# Side-chain changes in a minibinder against a Chloroflexota DUF5615 protein

The target was a DUF5615 domain-containing protein from a Chloroflexota bacterium: MSQPKIRFYLDENMDPKISEQLRRRGLDALSARDVGLLNVADGVQLRFAAAHGRVLCSKDSDFADPANWVVKHDGIAYFPDRSVSIGYAINALLELYRKETAENLKNSLRYL

The starting design was a 65-residue helical minibinder: SLAERVASAFSPEDYAPLSPERQEGYREAVRELAEQARRQGESPESVERLEAIRRSFEEEARRQQ

Co-folded model of the target and the binder:
């Protein structure tokens, strides 16, 4: 039995090519654009990620404020620079995957 | 359609193996989507379809108890 690995969920404001490239590297990643969950409230995105045991990856500063955490969740990977390149985002998430466990990210925030 | 996107994003197959706590989160997310649709003036038929999805997940949760 392997230990649970980080699984990712990218908010609709993240380029879906990021999730594609993570999947090509063998990681379990989905994006809101892949599943068609667009133009929904931030609370829905967080609830979806948490229900599926996924770290929410987002550029939306609302997720960086714990007052907005409507549920317990499996982690938030927040990108404070809205202009981050696809390559930067891929590398940041790969580093997170390598350095953190899924357990360590529960109900936690990481600035990337 | 919104109902099709919700059914795809919140599928019964993904729901069934979840812990009771995660299943509740799933149902809450669908409930919030129905509320959003209502606030945004979606047709009564569209809102009914979302509510039917929510109810199907509540029924599934009951079967798994």
């Amino acid at each position: 039995m392997s230990q649970p690995k980080i699984r990712f969920y990218l908010d609709e404001n993240m380029d879906p090519k990021i999730s594609e490239q993570l999947r090509r590297r063998g990681l379990d990643a989905l994006s809101a654009r892949d599943v068609g969950l667009l133009n929904v409230a931030d609370g829905v995105q967080l609830r979806f990620a948490a229900a599926h045991g996924r770290v929410l990856c987002s550029k939306d500063s609302d997720f960086a404020d714990p007052a907005n955490w409507v549920v317990k969740h499996d982690g938030i990977a927040y990108f404070p620079d809205r202009s981050v390149s696809i390559g930067y985002a891929i590398n940041a998430l790969l580093e997170l995957y390598r350095k953190e466990t899924a357990e360590n990210l529960k109900n936690s925030l990481r600035y990337l | 359609s919104l109902a099709e996107r919700v059914a795809s994003a919140f599928s019964p197959e993904d729901y069934a193996p979840l812990s009771p706590e995660r299943q509740e989160g799933y149902r809450e997310a669908v409930r919030e989507l129905a509320e959003q649709a209502r606030r945004q003036g979606e047709s009564p038929e569209s809102v009914e379809r979302l509510e039917a999805i929510r109810r199907s997940f509540e029924e599934e949760a009951r079967r798994q108890q």

The site ran mainly from target V35 to G53, with D74 and K106 nearby. It offered hydrophobic side chains (L37, V40, V44, F48), loop backbone available for hydrogen bonds, and charged groups such as R47 and D74. The binder met it with its first three helices and a connecting loop. All structures and binding effects described here were computed; none was measured.

Each step changed the parent, meaning the best design up to that point.

## 1. Substitutions at positions 10, 14, 28 and 32

F to R at position 10, D to N at 14, and E to S at both 28 and 32 were together predicted to be detrimental to binding. In the parent, binder F10 lay against target L37 and F48, D14 touched target H52, and both glutamates formed salt bridges with target R47. The variant could not be placed reliably. Putting a charge on a hydrophobic patch and removing the acids were both plausible costs, but they could not be separated.

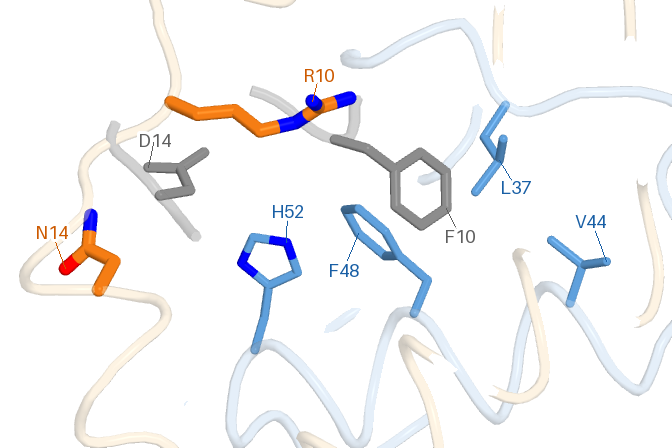
F to R at 10 and D to N at 14, with the variant laid onto the parent's pose: old side chains are gray, new ones orange, and target L37, V44, F48 and H52 blue. Dashes in these pictures mark polar contacts in a single prediction; the discussion ignores those that don't recur across predictions.

## 2. L to F at position 33

With L to F at position 33, the binder was modelled as a looser partner. Binder L33 had rested on target V40 and V44, and no dependable pose emerged with phenylalanine. Both side chains are hydrophobic, so the likely trouble was fitting a larger, flat ring against the valines.

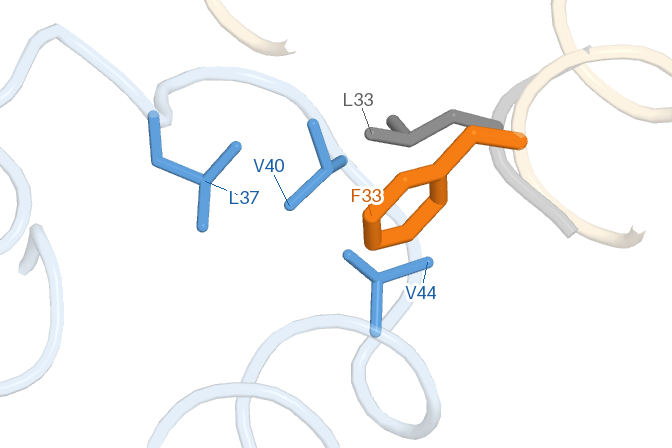
L to F at 33, overlaid on the parent's pose, with target L37, V40 and V44.

## 3. Q to P at position 36

After Q to P at position 36, the complex was expected to form less readily. Binder Q36, in helix 3, had hydrogen-bonded to the backbone of target N39 and A41 and leaned on V40. The variant's placement was uncertain. Proline has no side-chain amide to make those bonds, and it may also have distorted the helix.

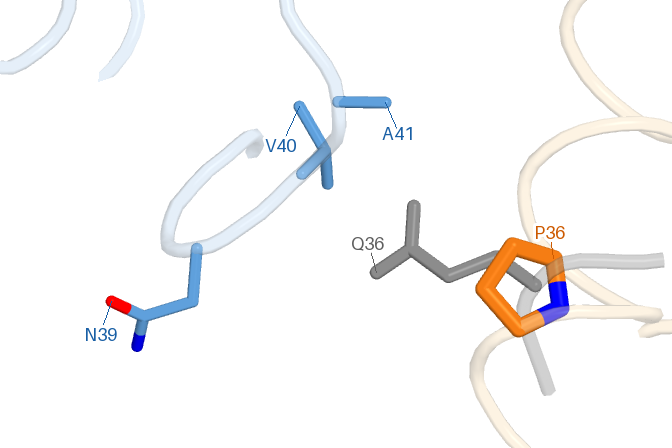
Q to P at 36, beside target N39, V40 and A41.

## 4. P to L at position 12

The predicted effect of P to L at position 12 was favorable, and the variant became the parent. Neither residue made a lasting target contact, so the contacts did not explain the gain. Leucine might have suited helix 2 better than the conformationally restricted proline.

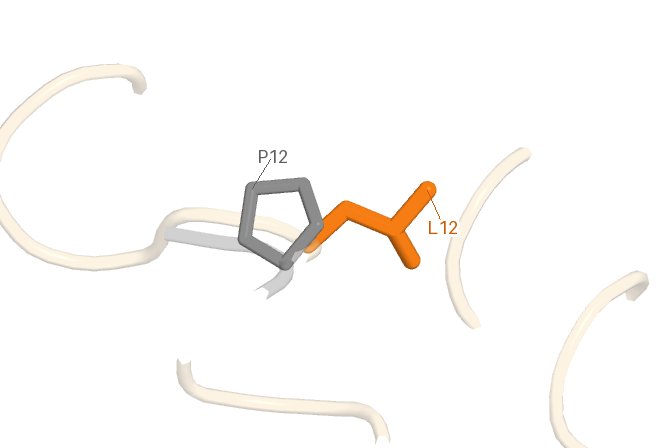
P to L at 12, with no target residue near enough to draw.

## 5. E to A at position 32

E to A at position 32 gave a binder predicted to grip less firmly than the parent. Binder E32, in helix 3, had lain against target V44 and R47 and formed a salt bridge with the arginine. Alanine only grazed the two. The lost reach and charge probably mattered in this background, and the parent kept its glutamate.

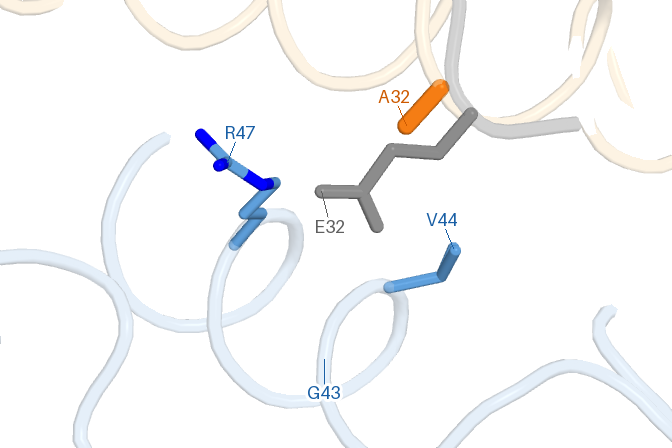
E to A at 32, near target G43, V44 and R47.

## 6. A to W at position 29

A to W at position 29 was computed to be strongly detrimental to binding. Binder A29 had sat against target R47, and the variant had no convincing bound arrangement. An alanine in contact suggests that helix 3 ran close to the target here, probably leaving too little room for an indole ring.

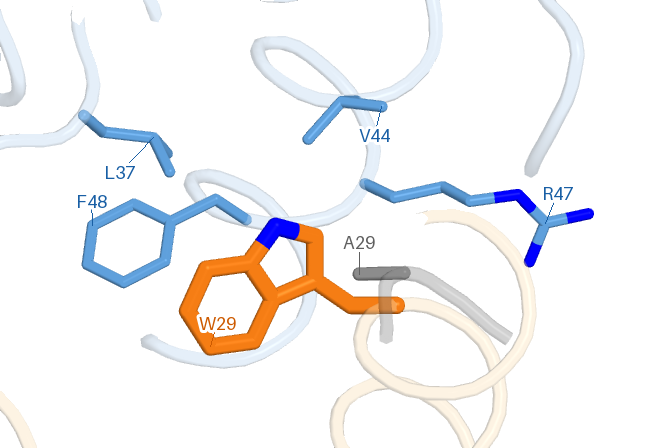
A to W at 29, with target L37, V44, R47 and F48.

## 7. Substitutions at positions 15, 36, 37 and 53

Y to L at position 15, Q to E at 36, A to L at 37 and I to M at 53 made a much looser predicted partner. Of these binder residues, only Q36 had steadily engaged the target, through a hydrogen bond to the N39 backbone. Glutamate cannot donate to a backbone carbonyl as glutamine can, which may have contributed. However, the variant's pose was unresolved, and the other substitutions could have disturbed the binder's own packing.

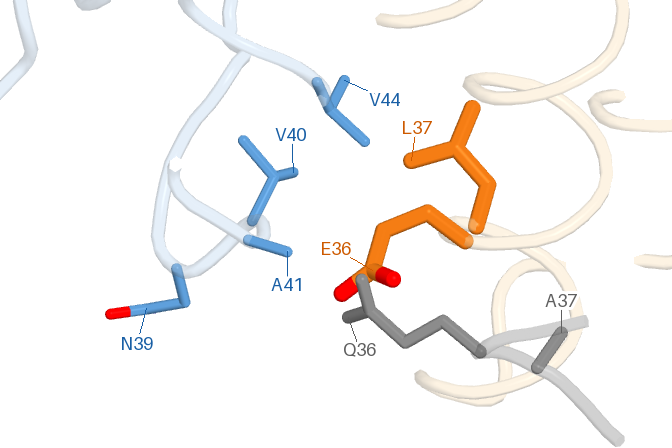
Q to E at 36 and A to L at 37, near target N39, V40, A41 and V44.

## 8. F to Y at position 10

With F to Y at position 10, the complex was predicted to form less readily. Binder F10 had reached from its loop onto target L37 and F48; the tyrosine version found no trustworthy pose. The only addition was a hydroxyl, which suggests that this hydrophobic spot lacked either the space or a hydrogen-bond partner for it.

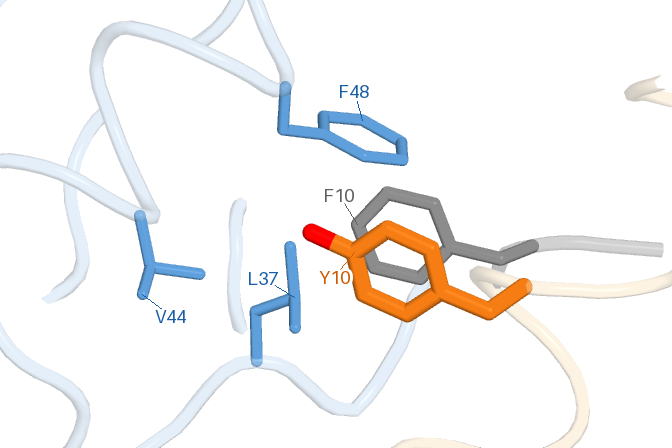
F to Y at 10, with target L37, V44 and F48.

## 9. R to I at position 5

R to I at position 5 had a very unfavorable computed effect on binding. From helix 1, binder R5 had touched target G36 and hydrogen-bonded to the backbone of G36 and L38. The variant could not be positioned with confidence. Isoleucine is shorter and has no side-chain donors, so it presumably left that target loop without a polar partner.

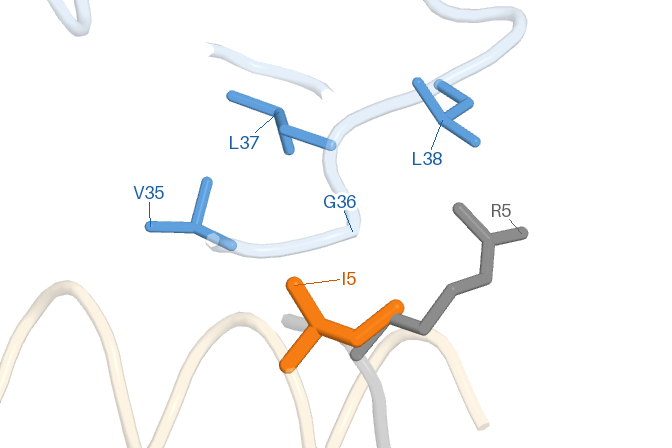
R to I at 5, beside target V35, G36, L37 and L38.

## 10. E to W at position 28

E to W at position 28 yielded a binder expected to hold the target far less firmly. In this parent, binder E28 had rested against target R47, and where the variant would sit was unclear. Tryptophan can stack on arginine, but here a bulky ring was apparently a poor replacement for a flexible acid beside a positive charge.

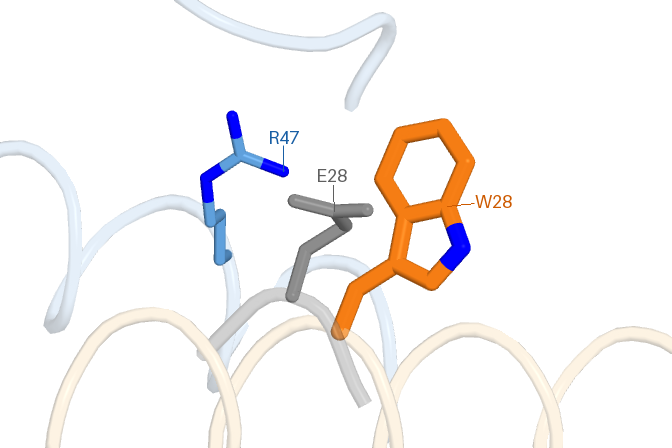
E to W at 28, next to target R47.

## 11. L to N at position 2

L to N at position 2 was predicted to be highly beneficial for binding, and it joined L12 in the parent. Binder L2, at the start of helix 1, had made no steady target contact, whereas asparagine brushed target L38 and N39. Binder V6 also came to rest on target L37, while R5 lost its hydrogen bond to the target G36 backbone.

So light a touch seemed insufficient to explain the large gain. A small polar residue may have let helix 1 settle better against the target loop.

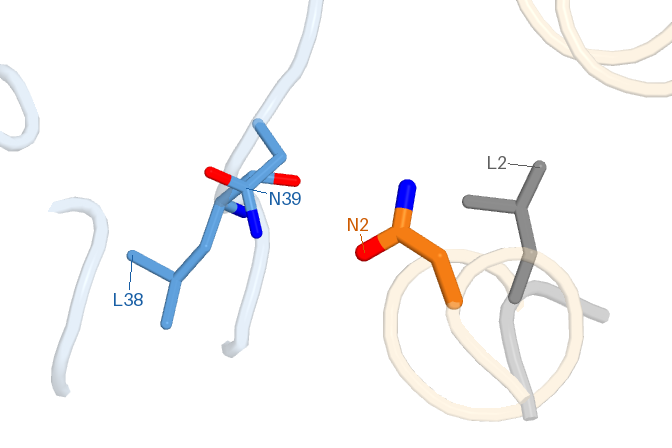
L to N at 2, with target L38 and N39.

## 12. N to I at position 2

With N to I at position 2, the binder became a far looser partner in the prediction. The light touch on target L38 and N39 disappeared. Binder V6 and A9 also lost contact with target L37, as did binder D14 with target H52. Both leucine and isoleucine had now fared much worse than asparagine, supporting the idea that a polar residue here helped seat the neighboring interface.

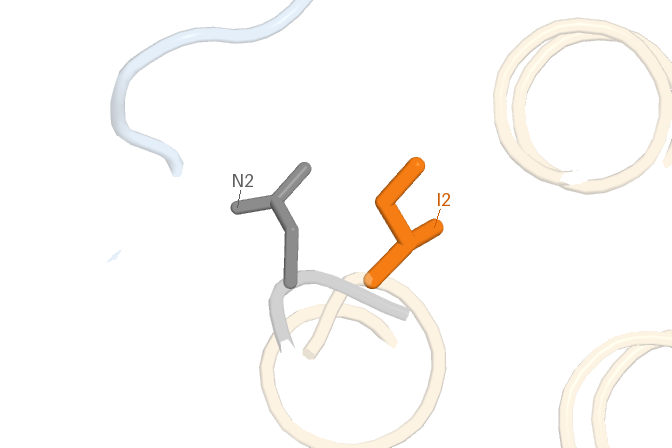
N to I at 2, with the parent laid onto the new pose and no target residue close enough to draw.

## 13. L to I at position 33

After L to I at position 33, the modelled complex was expected to form less readily. Binder L33 had spanned target V40 and V44, but isoleucine kept only V44. It has the same volume but branches closer to the backbone. Together with the phenylalanine result, this suggested that leucine's shape mattered as well as its hydrophobicity.

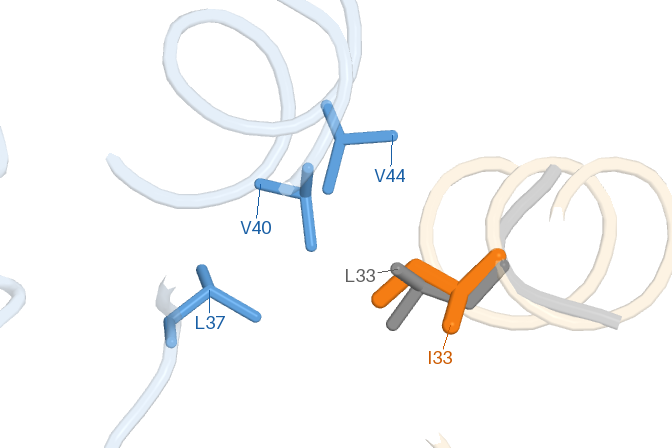
L to I at 33, with target L37, V40 and V44.

## 14. Substitutions at positions 2, 26, 27 and 36

N to I at position 2, Y to F at 26, R to L at 27 and Q to E at 36 were jointly predicted to be very detrimental. In the parent, binder N2 had grazed target L38 and N39, while R27 had no steady contact. Binder Y26 had lain on target A51 and H52 and hydrogen-bonded to H52, and Q36 had bonded to the target backbone at N39 and A41.

No reliable pose was found for the variant. Isoleucine at 2 had already been very costly alone, so this step said little about the other substitutions.

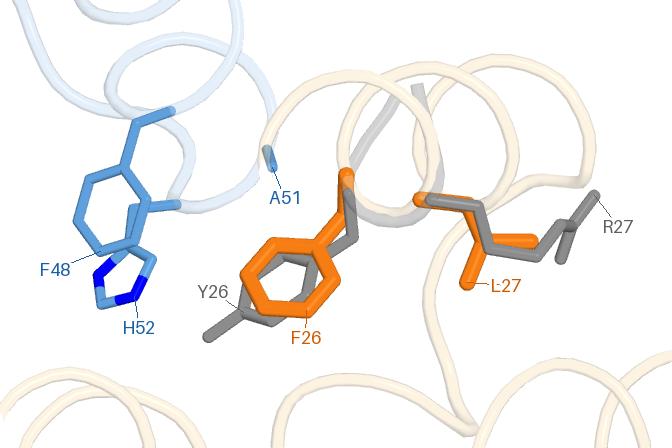
Y to F at 26 and R to L at 27, near target F48, A51 and H52.

## 15. Substitutions at positions 8, 21, 32 and 53

S to G at position 8, E to D at 21, E to A at 32 and I to L at 53 yielded a binder predicted to grip far more firmly. All four were carried forward. Binder position 8 skimmed target V35 before and after, and positions 21 and 53 made no steady contact in either design. Alanine at 32 gave up the salt bridge to target R47 and only grazed V44 and R47. Binder Y26 also lost its hydrogen bond to target H52.

These contacts did not explain the gain, and no single substitution could be credited. Alanine at 32 had been unfavorable alone in an earlier parent, so its cost was perhaps outweighed here, or depended on the surrounding sequence.

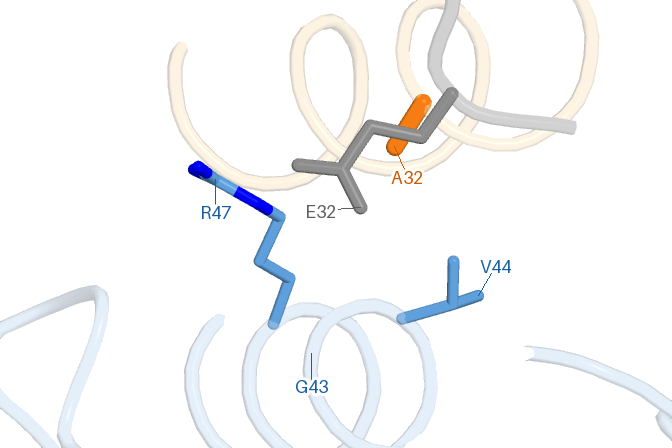
E to A at 32, with target G43, V44 and R47.

## 16. R to Q at position 22

The computed effect of R to Q at position 22 was strongly unfavorable, and the parent was kept. Binder R22, in helix 3, had formed a salt bridge with target D74, hydrogen-bonded to the A50 backbone and lain against A51. Glutamine retained only the A51 contact.

Binder R5 and A29 picked up contacts with target G36 and R47, respectively, without making up the difference. Arginine's polar interactions were apparently worth more than any repulsion from nearby target K106.

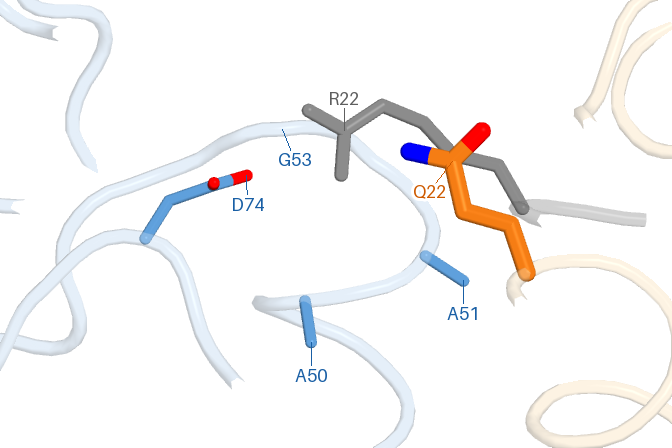
R to Q at 22, with target A50, A51, G53 and D74.

## The final design and what this target wants

The best design came from step 15: SNAERVAGAFSLEDYAPLSPDRQEGYREAVRALAEQARRQGESPESVERLEALRRSFEEEARRQQ

It carried L to N at position 2, S to G at 8, P to L at 12, E to D at 21, E to A at 32 and I to L at 53. Its predicted binding was far better than that of the starting design, and its interface was modelled with confidence.

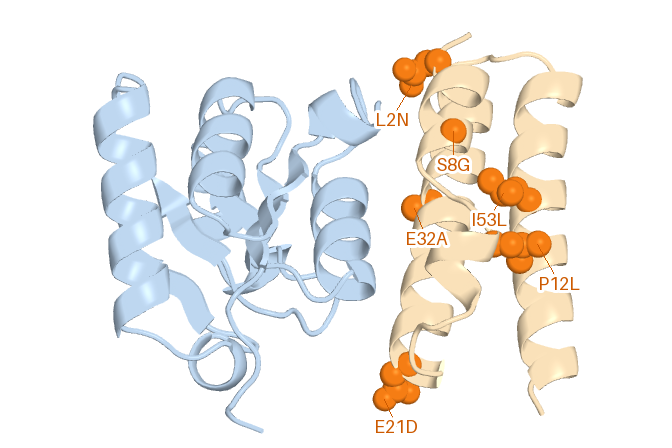
The final complex, with the target pale blue, the binder pale orange and side chains that differ from the start as orange spheres.

The predictions favored a closely fitted hydrophobic center: binder F10 on target L37 and F48, L33 across target V40 and V44, and the small V6 and A9 on target L37. Around it, they favored arginine at 22 for target D74 and the A50 backbone, glutamine at 36 for the N39 and A41 backbone, and asparagine at 2 beside target L38 and N39. Binder D14 and Y26 covered target H52, though neither was tested alone. Leucine at 12 and the step 15 combination helped without any evident new contact.

The predictions argued against tryptophan at 28 or 29, isoleucine at 2 or 5, glutamine at 22 and proline at 36. In the hydrophobic center, even conservative substitutions were disfavored: phenylalanine was preferred to tyrosine at 10, and leucine to both phenylalanine and isoleucine at 33.